User: My target is an LTXXQ motif protein from Bacteroidota: MKRKLFILGLMIFTAMSLSAQLPKFMELSPEVRAKTHTEWMITTLKLNPNLSEKIYSINLQFAKEVEPVKSDEISKFKKIKIIRNADGERLKQFKTFMTPDQVETYIQKRKELFDEERKREKESAKN

My starting design is a 65-residue minibinder: DDDDEDEFRAEAREELRAFRSLLRRYRRAVASGSASEEEIRELKSDLAVIRDDIQIARAIALSDN

Predicted starting complex, target first:
């Protein structure tokens, strides 16, 4: 249960805190979530800081588009569709100014965050 | 809902078809020896994106418990 909710949340907030609990992070505003993800992207991908406003605008659009997934009234399949559509739009926009290598690195680095959080959850469950 | 799951399955089939098509393009580009390095990098990046999308969607779909 908790691991499955975390997987869904990770897709929404890939750069979130390595120690974050999914429910607490999802309680943050779309603005805070977008800011956090933007700052992580700049730092991790070593992007020029002058891109911050453009990246923030893109991440804010994503954060707002995925807000409906917080609802218990929609199926997990519809939640998947909302997330995929929003992320597809986000990646399309990133591709207008990020190189293919930068995009591939972004995908790899956010996958690493997912794997690290899953590992940490497994260690917590043992205790 | 059954309708939401049916739509998901249809979209998953479309996405898998797109992945296979992209993989064929990548393999042809590598084998031809005439594709630029930039073209190869773009195909690799596109493959990484669609593979990640497929993996995440599958993980969420299997998360009933």
């Amino acid at each position: 249960m908790k691991r499955k909710l975390f997987i869904l949340g990770l897709m929404i907030f890939t750069a979130m805190s390595l120690s974050a609990q999914l429910p607490k992070f999802m309680e943050l505003s779309p603005e805070v979530r977008a800011k956090t993800h933007t700052e992580w992207m700049i730092t991790t991908l070593k992007l020029n800081p002058n891109l911050s406003e453009k990246i923030y605008s893109i991440n804010l659009q994503f954060a707002k588009e995925v807000e409906p997934v917080k609802s218990d009234e929609i199926s997990k399949f519809k939640k998947i569709k909302i997330i995929r559509n929003a992320d597809g739009e986000r990646l399309k926009q990133f591709k207008t100014f990020m190189t293919p290598d930068q995009v591939e690195t972004y995908i790899q680095k956010r996958k690493e965050l997912f794997d690290e959080e899953r590992k940490r959850e497994k260690e917590s469950a043992k205790n | 809902d059954d309708d939401d799951e049916d739509e998901f399955r249809a979209e998953a089939r479309e996405e898998l078809r797109a992945f296979r098509s992209l993989l064929r393009r990548y393999r042809r580009a590598v084998a031809s020896g005439s594709a630029s390095e930039e073209e190869i990098r773009e195909l690799k990046s596109d493959l990484a994106v669609i593979r990640d999308d497929i993996q995440i969607a599958r993980a969420i779909a299997l998360s009933d418990n």

How does it sit on the target?

Advisor: Every structure and binding outcome here is computed, and none is measured. The binder's first helix meets target Ser75 through Arg84, placing Phe8 against target Phe77 and Ile80 and pairing glutamates with target Lys81 and Arg84. Its second helix covers target Ile80, Leu91, Pro100 and Ile107, with salt bridges to target Arg84, Lys95, Asp101 and Arg110.

User: Binder Ile56, in the second helix, has no lasting target contact. Assess whether Ile56→Thr damages binding.

Advisor: It doesn't; predicted binding improves, and this mutant becomes the reference, the design to build on. Thr56 makes no lasting contact either, but the binder shifts and its Glu11 gains a salt bridge to target Arg84. Any benefit is probably indirect.

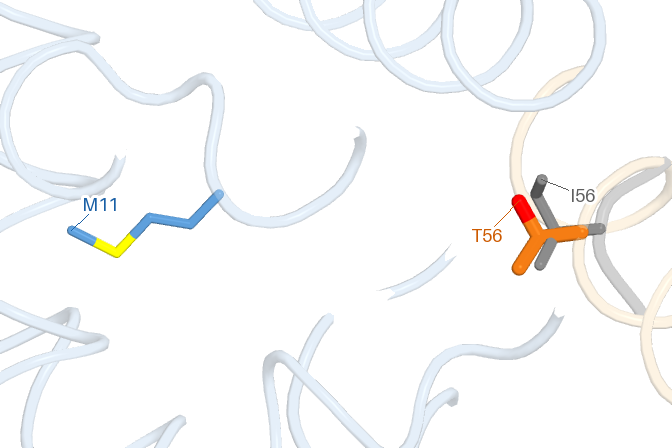
Ile56→Thr with target Met11, showing the old side chain in gray, the new one in orange and the target in blue. These views use one predicted model apiece and draw its polar contacts as dashes; the description keeps to bonds found in a majority of the models.

User: Binder Ser45, in the second helix, rests on target Pro100 and hydrogen-bonds to its backbone. Is Ser45→Ala a stronger binder than the reference, or a weaker one?

Advisor: A stronger one in the predictions, so it is carried forward. The binder shifts, and Ala45 lies against target Pro100 and Val103. This nonpolar patch may suit a methyl group better than a hydroxyl.

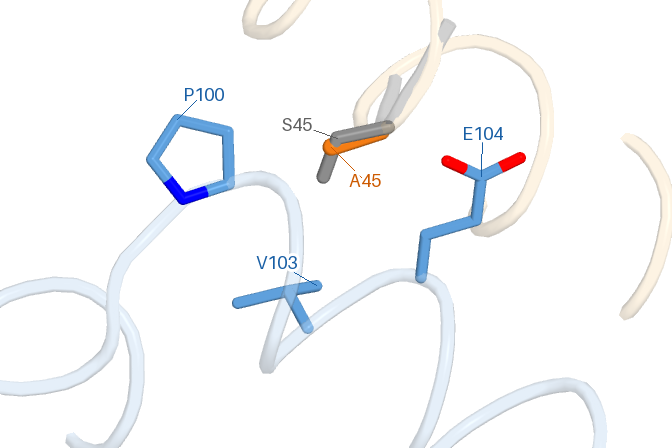
Ser45→Ala with target Pro100, Val103 and Glu104.

User: Binder Glu11, in the first helix, forms salt bridges with target Lys81 and Arg84. Is Glu11→Ala something I'd regret ordering?

Advisor: Probably; predicted binding gets far worse, so Glu11 stays. No reliable bound arrangement emerges. Alanine may be too small to offer useful packing in exchange for the lost charge pairs.

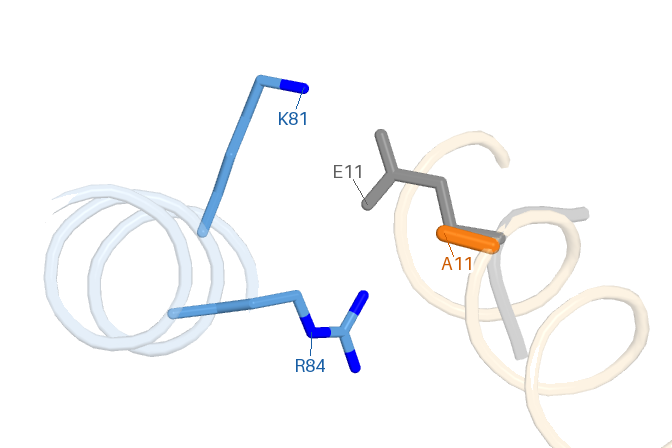
Glu11→Ala overlaid on the earlier pose, with target Lys81 and Arg84.

User: Binder Asp52, in the second helix, touches target Ile107 and pairs with Arg110, close to the target's like-charged Asp87. Does Asp52→Glu damage binding?

Advisor: It does; modelled binding suffers, and Asp52 is retained. Glu52 keeps those neighbors and adds packing on target Arg110, while binder Arg41 reaches target Pro100. However, binder Glu11 loses its bridge to target Arg84, so fitting the longer side chain may carry a cost elsewhere.

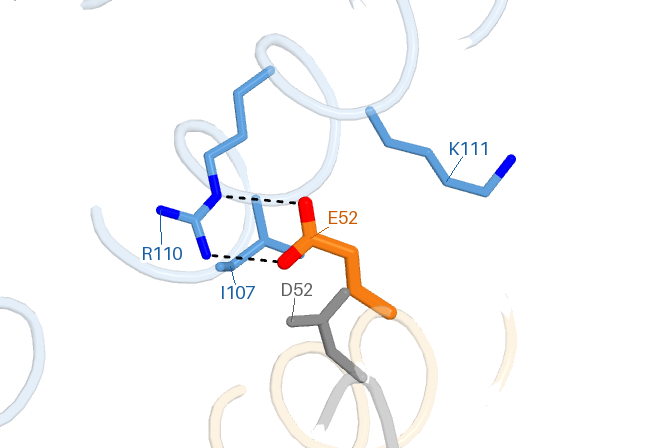
Asp52→Glu with target Ile107, Arg110 and Lys111.

User: Binder Gln55, in the second helix, only grazes target Lys111. Which better describes Gln55→Glu, stronger or weaker than the reference?

Advisor: Neither; it is predicted to bind about equally, and the reference stands. Glu55 does form a salt bridge with target Lys111, but the attraction may only repay the cost of drawing both charges away from water.

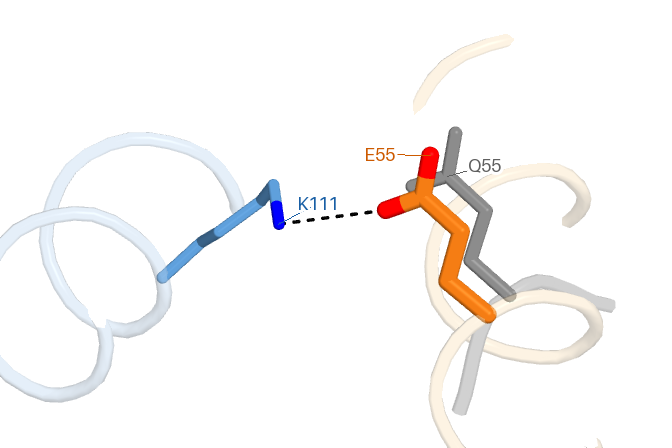
Gln55→Glu with target Lys111.

User: In the second helix, binder Asp46 pairs with target Lys95, and binder Asp52 meets target Ile107 and Arg110. Would I regret ordering Asp46→Trp with Asp52→Met?

Advisor: Probably; computed binding is much worse, and neither is kept. The mutant cannot be placed with confidence. Losing both salt bridges is a plausible cause, though the two effects cannot be separated.

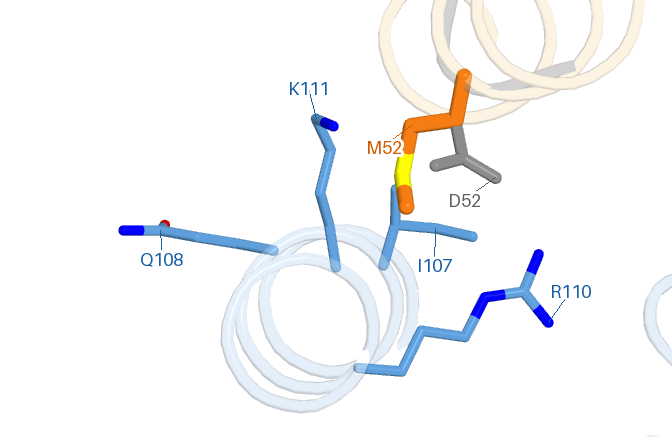
Asp52→Met overlaid on the earlier pose, with target Ile107, Gln108, Arg110 and Lys111.

User: Binder Glu5, early in the first helix, leans on target Phe77. Assess whether Glu5→Asp harms binding.

Advisor: It does; predicted binding suffers badly, so Glu5 stays. Asp5 has no persistent contact, and binder Ala45 loses touch with target Val103. The charge is unchanged, which suggests that glutamate's reach, or its greater helix preference, matters.

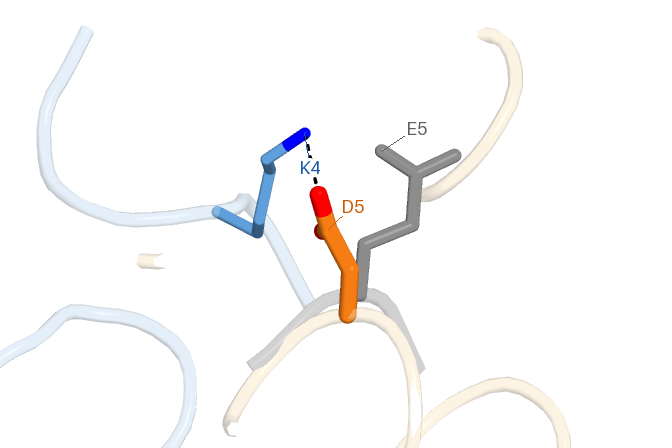
Glu5→Asp with target Lys4, the old binder overlaid on the new pose.

User: Back to binder Asp46 and its salt bridge with target Lys95: is Asp46→Leu alone stronger or weaker than the reference?

Advisor: Far weaker, by prediction, and it is dropped. No convincing complex forms. Leucine cannot pair with the lysine, so this position probably needs its negative charge.

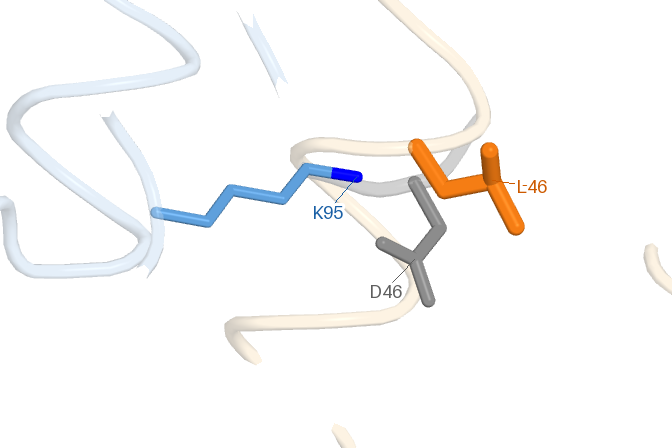
Asp46→Leu overlaid on the earlier pose, with target Lys95.

User: In the second helix, binder Asp53 packs and pairs with target Arg84, and binder Ala61 makes a backbone hydrogen bond to target Lys76. Would I regret Asp53→Leu with Ala61→Ser?

Advisor: Probably; expected binding falls sharply, and the reference stands. The mutant's placement is uncertain. I suspect the lost charge pair, since serine could still make a backbone bond, but neither mutation is isolated.

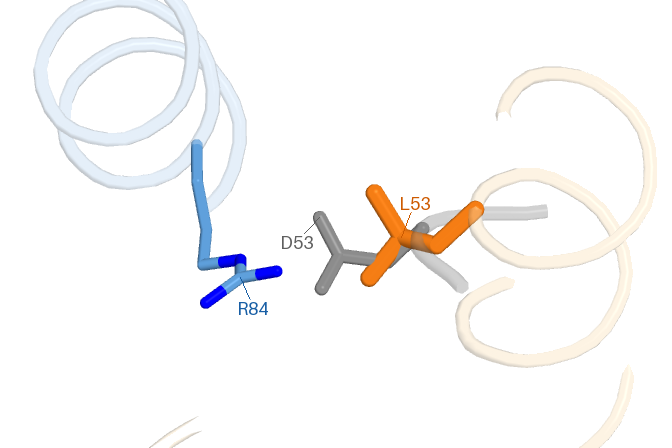
Asp53→Leu overlaid on the earlier pose, with target Arg84.

User: Binder Glu11 still bridges target Lys81 and Arg84. Does Glu11→Tyr damage binding?

Advisor: It does, severely in the model, so it is not adopted. Tyr11 rests on target Arg84 without either salt bridge, and binder Ala61 loses its hydrogen bond to target Lys76. The bulky ring may disturb how the binder seats.

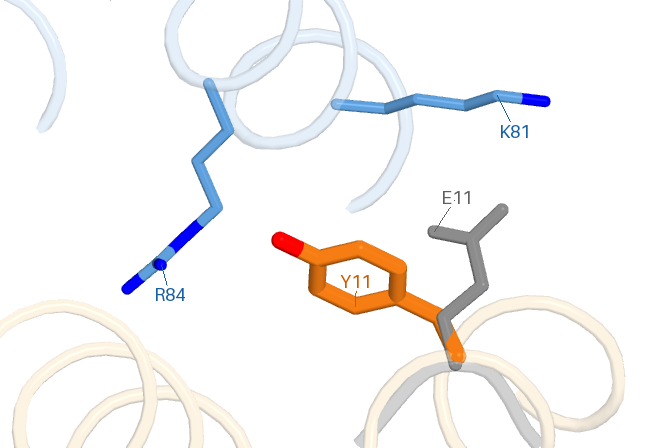
Glu11→Tyr with target Lys81 and Arg84.

User: Binder Ser63, in the tail after the second helix, makes a backbone hydrogen bond to target Lys76. Is Ser63→His a stronger binder or a weaker one?

Advisor: A much weaker one, as predicted here, so Ser63 remains. His63 only brushes target Lys76, and the hydrogen bond is gone. A larger side chain may keep the backbone from approaching closely.

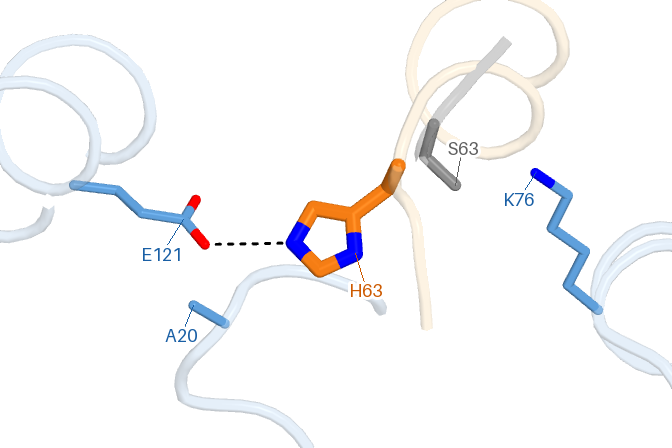
Ser63→His with target Ala20, Lys76 and Glu121.

User: Binder Phe8 sits on target Phe77 and Ile80, and binder Ala45 on target Pro100 and Val103. Binder Ala57 grazes target Ile80 and Arg84, while binder Ala61 bonds to target Lys76. Would I regret combining Phe8→Met, Ala45→Val, Ala57→Phe and Ala61→Tyr?

Advisor: Probably; predicted binding is far worse, and all four are discarded. There is no dependable pose to inspect. Enlarging three alanines near the target could crowd the interface, but no single mutation can be blamed.

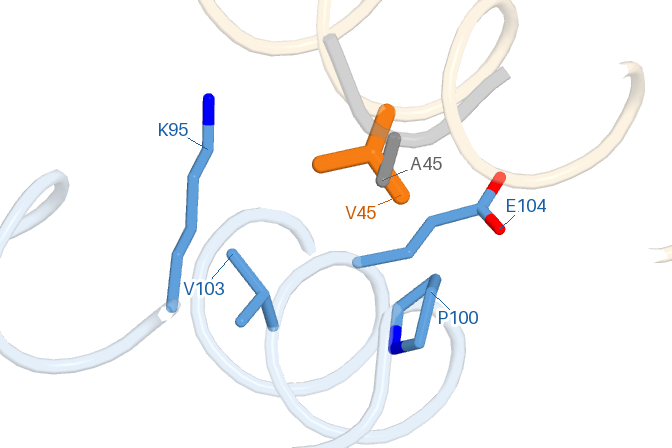
Ala45→Val with target Lys95, Pro100, Val103 and Glu104.

User: Binder Phe8 contacts target Phe77 and Ile80, and binder Lys44, in the second helix, skims target Glu104. Binder Ala10 and Leu62, in the first and second helices, lack steady contacts. Assess whether Phe8→Tyr, Ala10→Arg, Lys44→Arg and Leu62→Asn together damage binding.

Advisor: They don't; computed binding improves, and this becomes the reference. Tyr8 keeps the aromatic packing, Arg10 has no regular partner, and Asn62 just reaches target Lys76. Arg44 lies against target Glu104 and forms a salt bridge with it. That is a plausible contributor, but the gain belongs to the set.

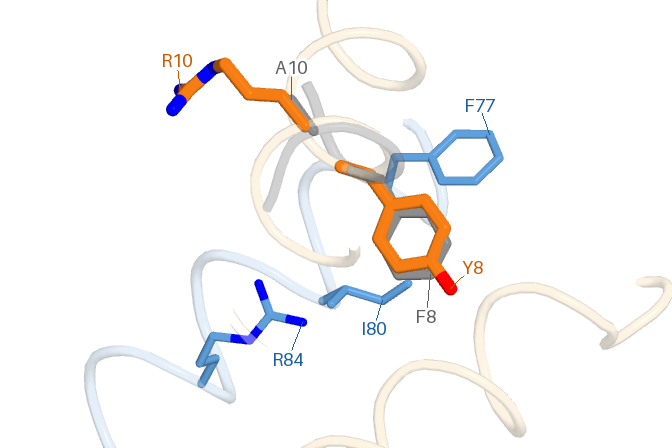
Phe8→Tyr and Ala10→Arg with target Phe77, Ile80 and Arg84.

User: Binder Asp1, at the chain's tip, grazes target Ser75, and binder Glu15, in the first helix, pairs with target Arg84. Is Asp1→Ser with Glu15→Gln stronger or weaker than the reference?

Advisor: Stronger in the predictions, and both are carried forward. Ser1 still grazes target Ser75, while Gln15 only brushes target Arg84. That arginine already has binder Glu11 and Asp53 as partners, so another acid may be dispensable, but the contacts don't explain the gain.

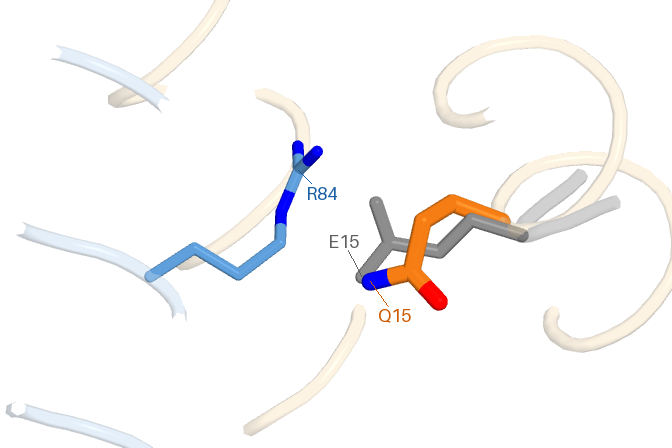
Glu15→Gln with target Arg84.

User: Binder Asp4, early in the first helix, hydrogen-bonds to target Ser75. Is Asp4→Leu an order I'd regret?

Advisor: Probably; modelled binding drops steeply, so Asp4 stays. The mutant finds no well-defined position. Leucine's side chain cannot accept a hydrogen bond, which may loosen this end of the helix.

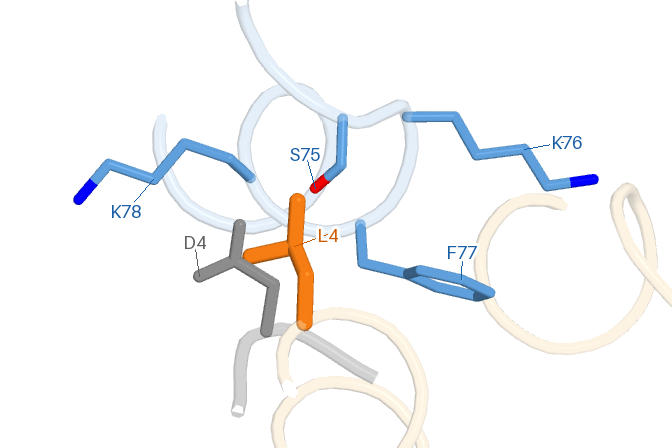
Asp4→Leu overlaid on the earlier pose, with target Ser75, Lys76, Phe77 and Lys78.

User: In this reference too, binder Glu11 pairs with target Lys81 and Arg84. Assess whether Glu11→Val damages binding.

Advisor: It doesn't; predicted binding is about the same, and the reference keeps Glu11. Val11 gives up both salt bridges and nestles against target Arg84, so the charge is not essential. Valine may supply compensating packing where alanine is too small and tyrosine too large, although those were tried in an earlier reference.

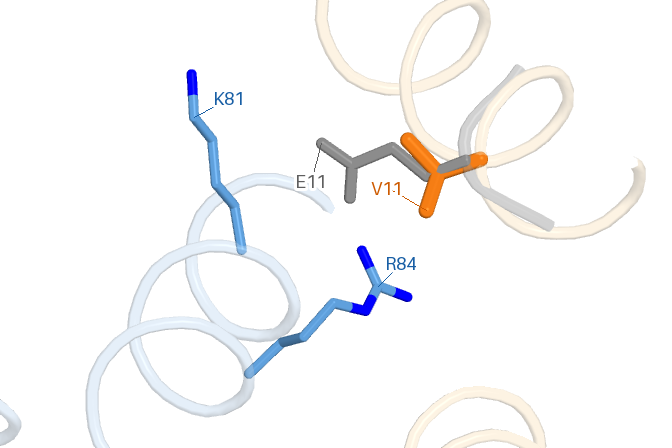
Glu11→Val with target Lys81 and Arg84.

User: In the second helix, binder Ala48 touches target Ile107, and binder Ala61 bonds through its backbone to target Lys76. Is Ala48→Val with Ala61→Asp stronger or weaker?

Advisor: Far weaker, by prediction, so neither is kept. Val48 meets target Glu104 as well as Ile107, and Asp61 adds a salt bridge to target Lys76, but binder Ser63 loses its backbone bond to that lysine. That loss may outweigh the additions, though the responsible mutation is unclear.

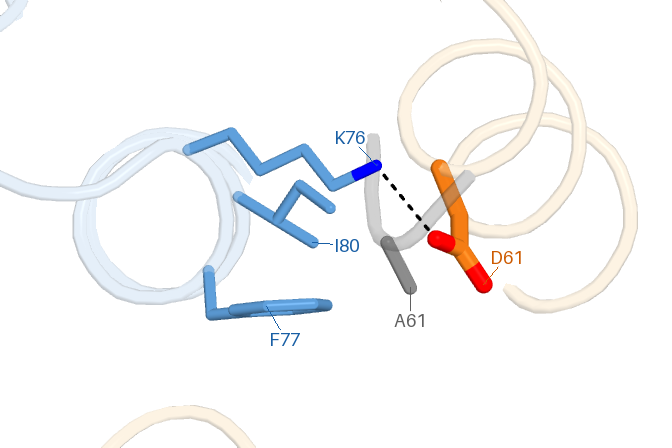
Ala61→Asp with target Lys76, Phe77 and Ile80.

User: Binder Arg41, in the second helix, forms a salt bridge with target Asp101. Would I regret Arg41→Glu?

Advisor: Probably; expected binding is much worse, and Arg41 remains. No trustworthy pose emerges. Reversing the charge likely turns attraction to target Asp101 into repulsion.

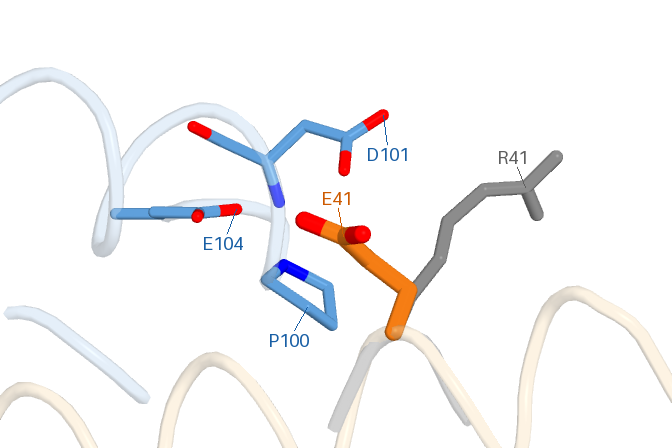
Arg41→Glu overlaid on the earlier pose, with target Pro100, Asp101 and Glu104.

User: Along the second helix, binder Arg44 now simply rests on target Glu104, and binder Ala45 on target Pro100 and Val103. Binder Asp52 meets target Ile107 and Arg110, while binder Ala59 has no stable partner. Do Arg44→Leu, Ala45→Gly, Asp52→Glu and Ala59→Val together damage binding?

Advisor: They do; predicted binding suffers greatly, and the reference stands. The complex is too uncertain to read contacts from. Asp52→Glu was unfavorable alone, and glycine may cost packing and helix stability, but each mutation's share is unknown.

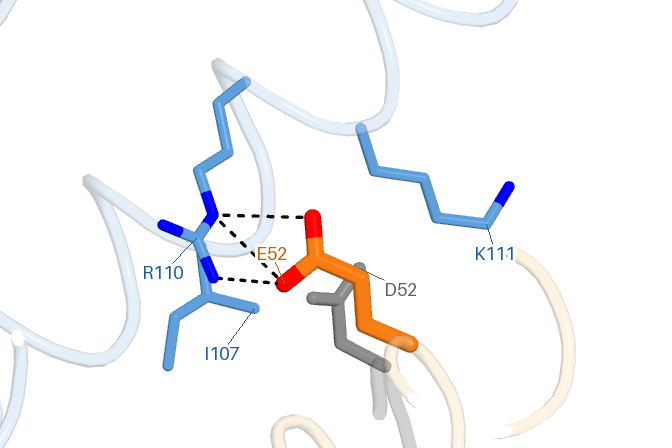
Asp52→Glu with target Ile107, Arg110 and Lys111.

User: Which design comes out best overall?

Advisor: The best is the current reference: SDDDEDEYRREAREQLRAFRSLLRRYRRAVASGSASEEEIRELRADLAVIRDDIQTARAIANSDN

It carries Asp1→Ser, Phe8→Tyr, Ala10→Arg, Glu15→Gln, Lys44→Arg, Ser45→Ala, Ile56→Thr and Leu62→Asn. It is predicted to bind far better than the starting design, with a confidently modelled interface.

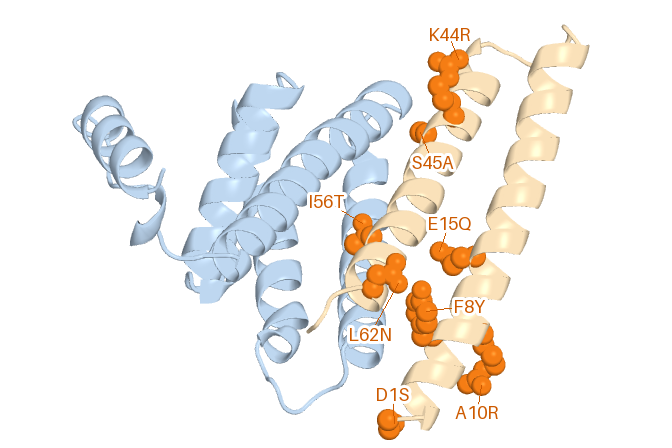
The final complex, with the target in pale blue, the binder in pale orange and side chains that differ from the start as orange spheres.

User: What does this target want from a binder?

Advisor: The predictions favor two helices that cover its nonpolar patches and match the surrounding charges. For packing, they favor an aromatic ring at binder position 8 against target Phe77 and Ile80, a glutamate at 5 long enough to reach target Phe77, and alanine at 45 against target Pro100 and Val103. Binder Ala48, Val49 and Ile60 extend that cover across target Ile107, Leu91 and Ile80.

Around those patches, they favor aspartates at binder positions 46, 52 and 53, facing target Lys95, Arg110 and Arg84, and arginines at 41 and 44, facing target Asp101 and Glu104. The evidence for 44 and 53 comes only from combined mutations. Binder position 11 accepts glutamate or valine. At the ends, the favored design keeps binder Asp4 bonded to target Ser75, and small residues at 61 and 63 with their backbones bonded to target Lys76.

The predictions argue against hydrophobic replacements for binder Asp4 or Asp46, charge reversal at 41, shortening Glu5, lengthening Asp52, alanine or tyrosine at 11, and added bulk at 63. An extra salt bridge need not improve predicted binding, so judge each new contact alongside what happens to the rest of the interface.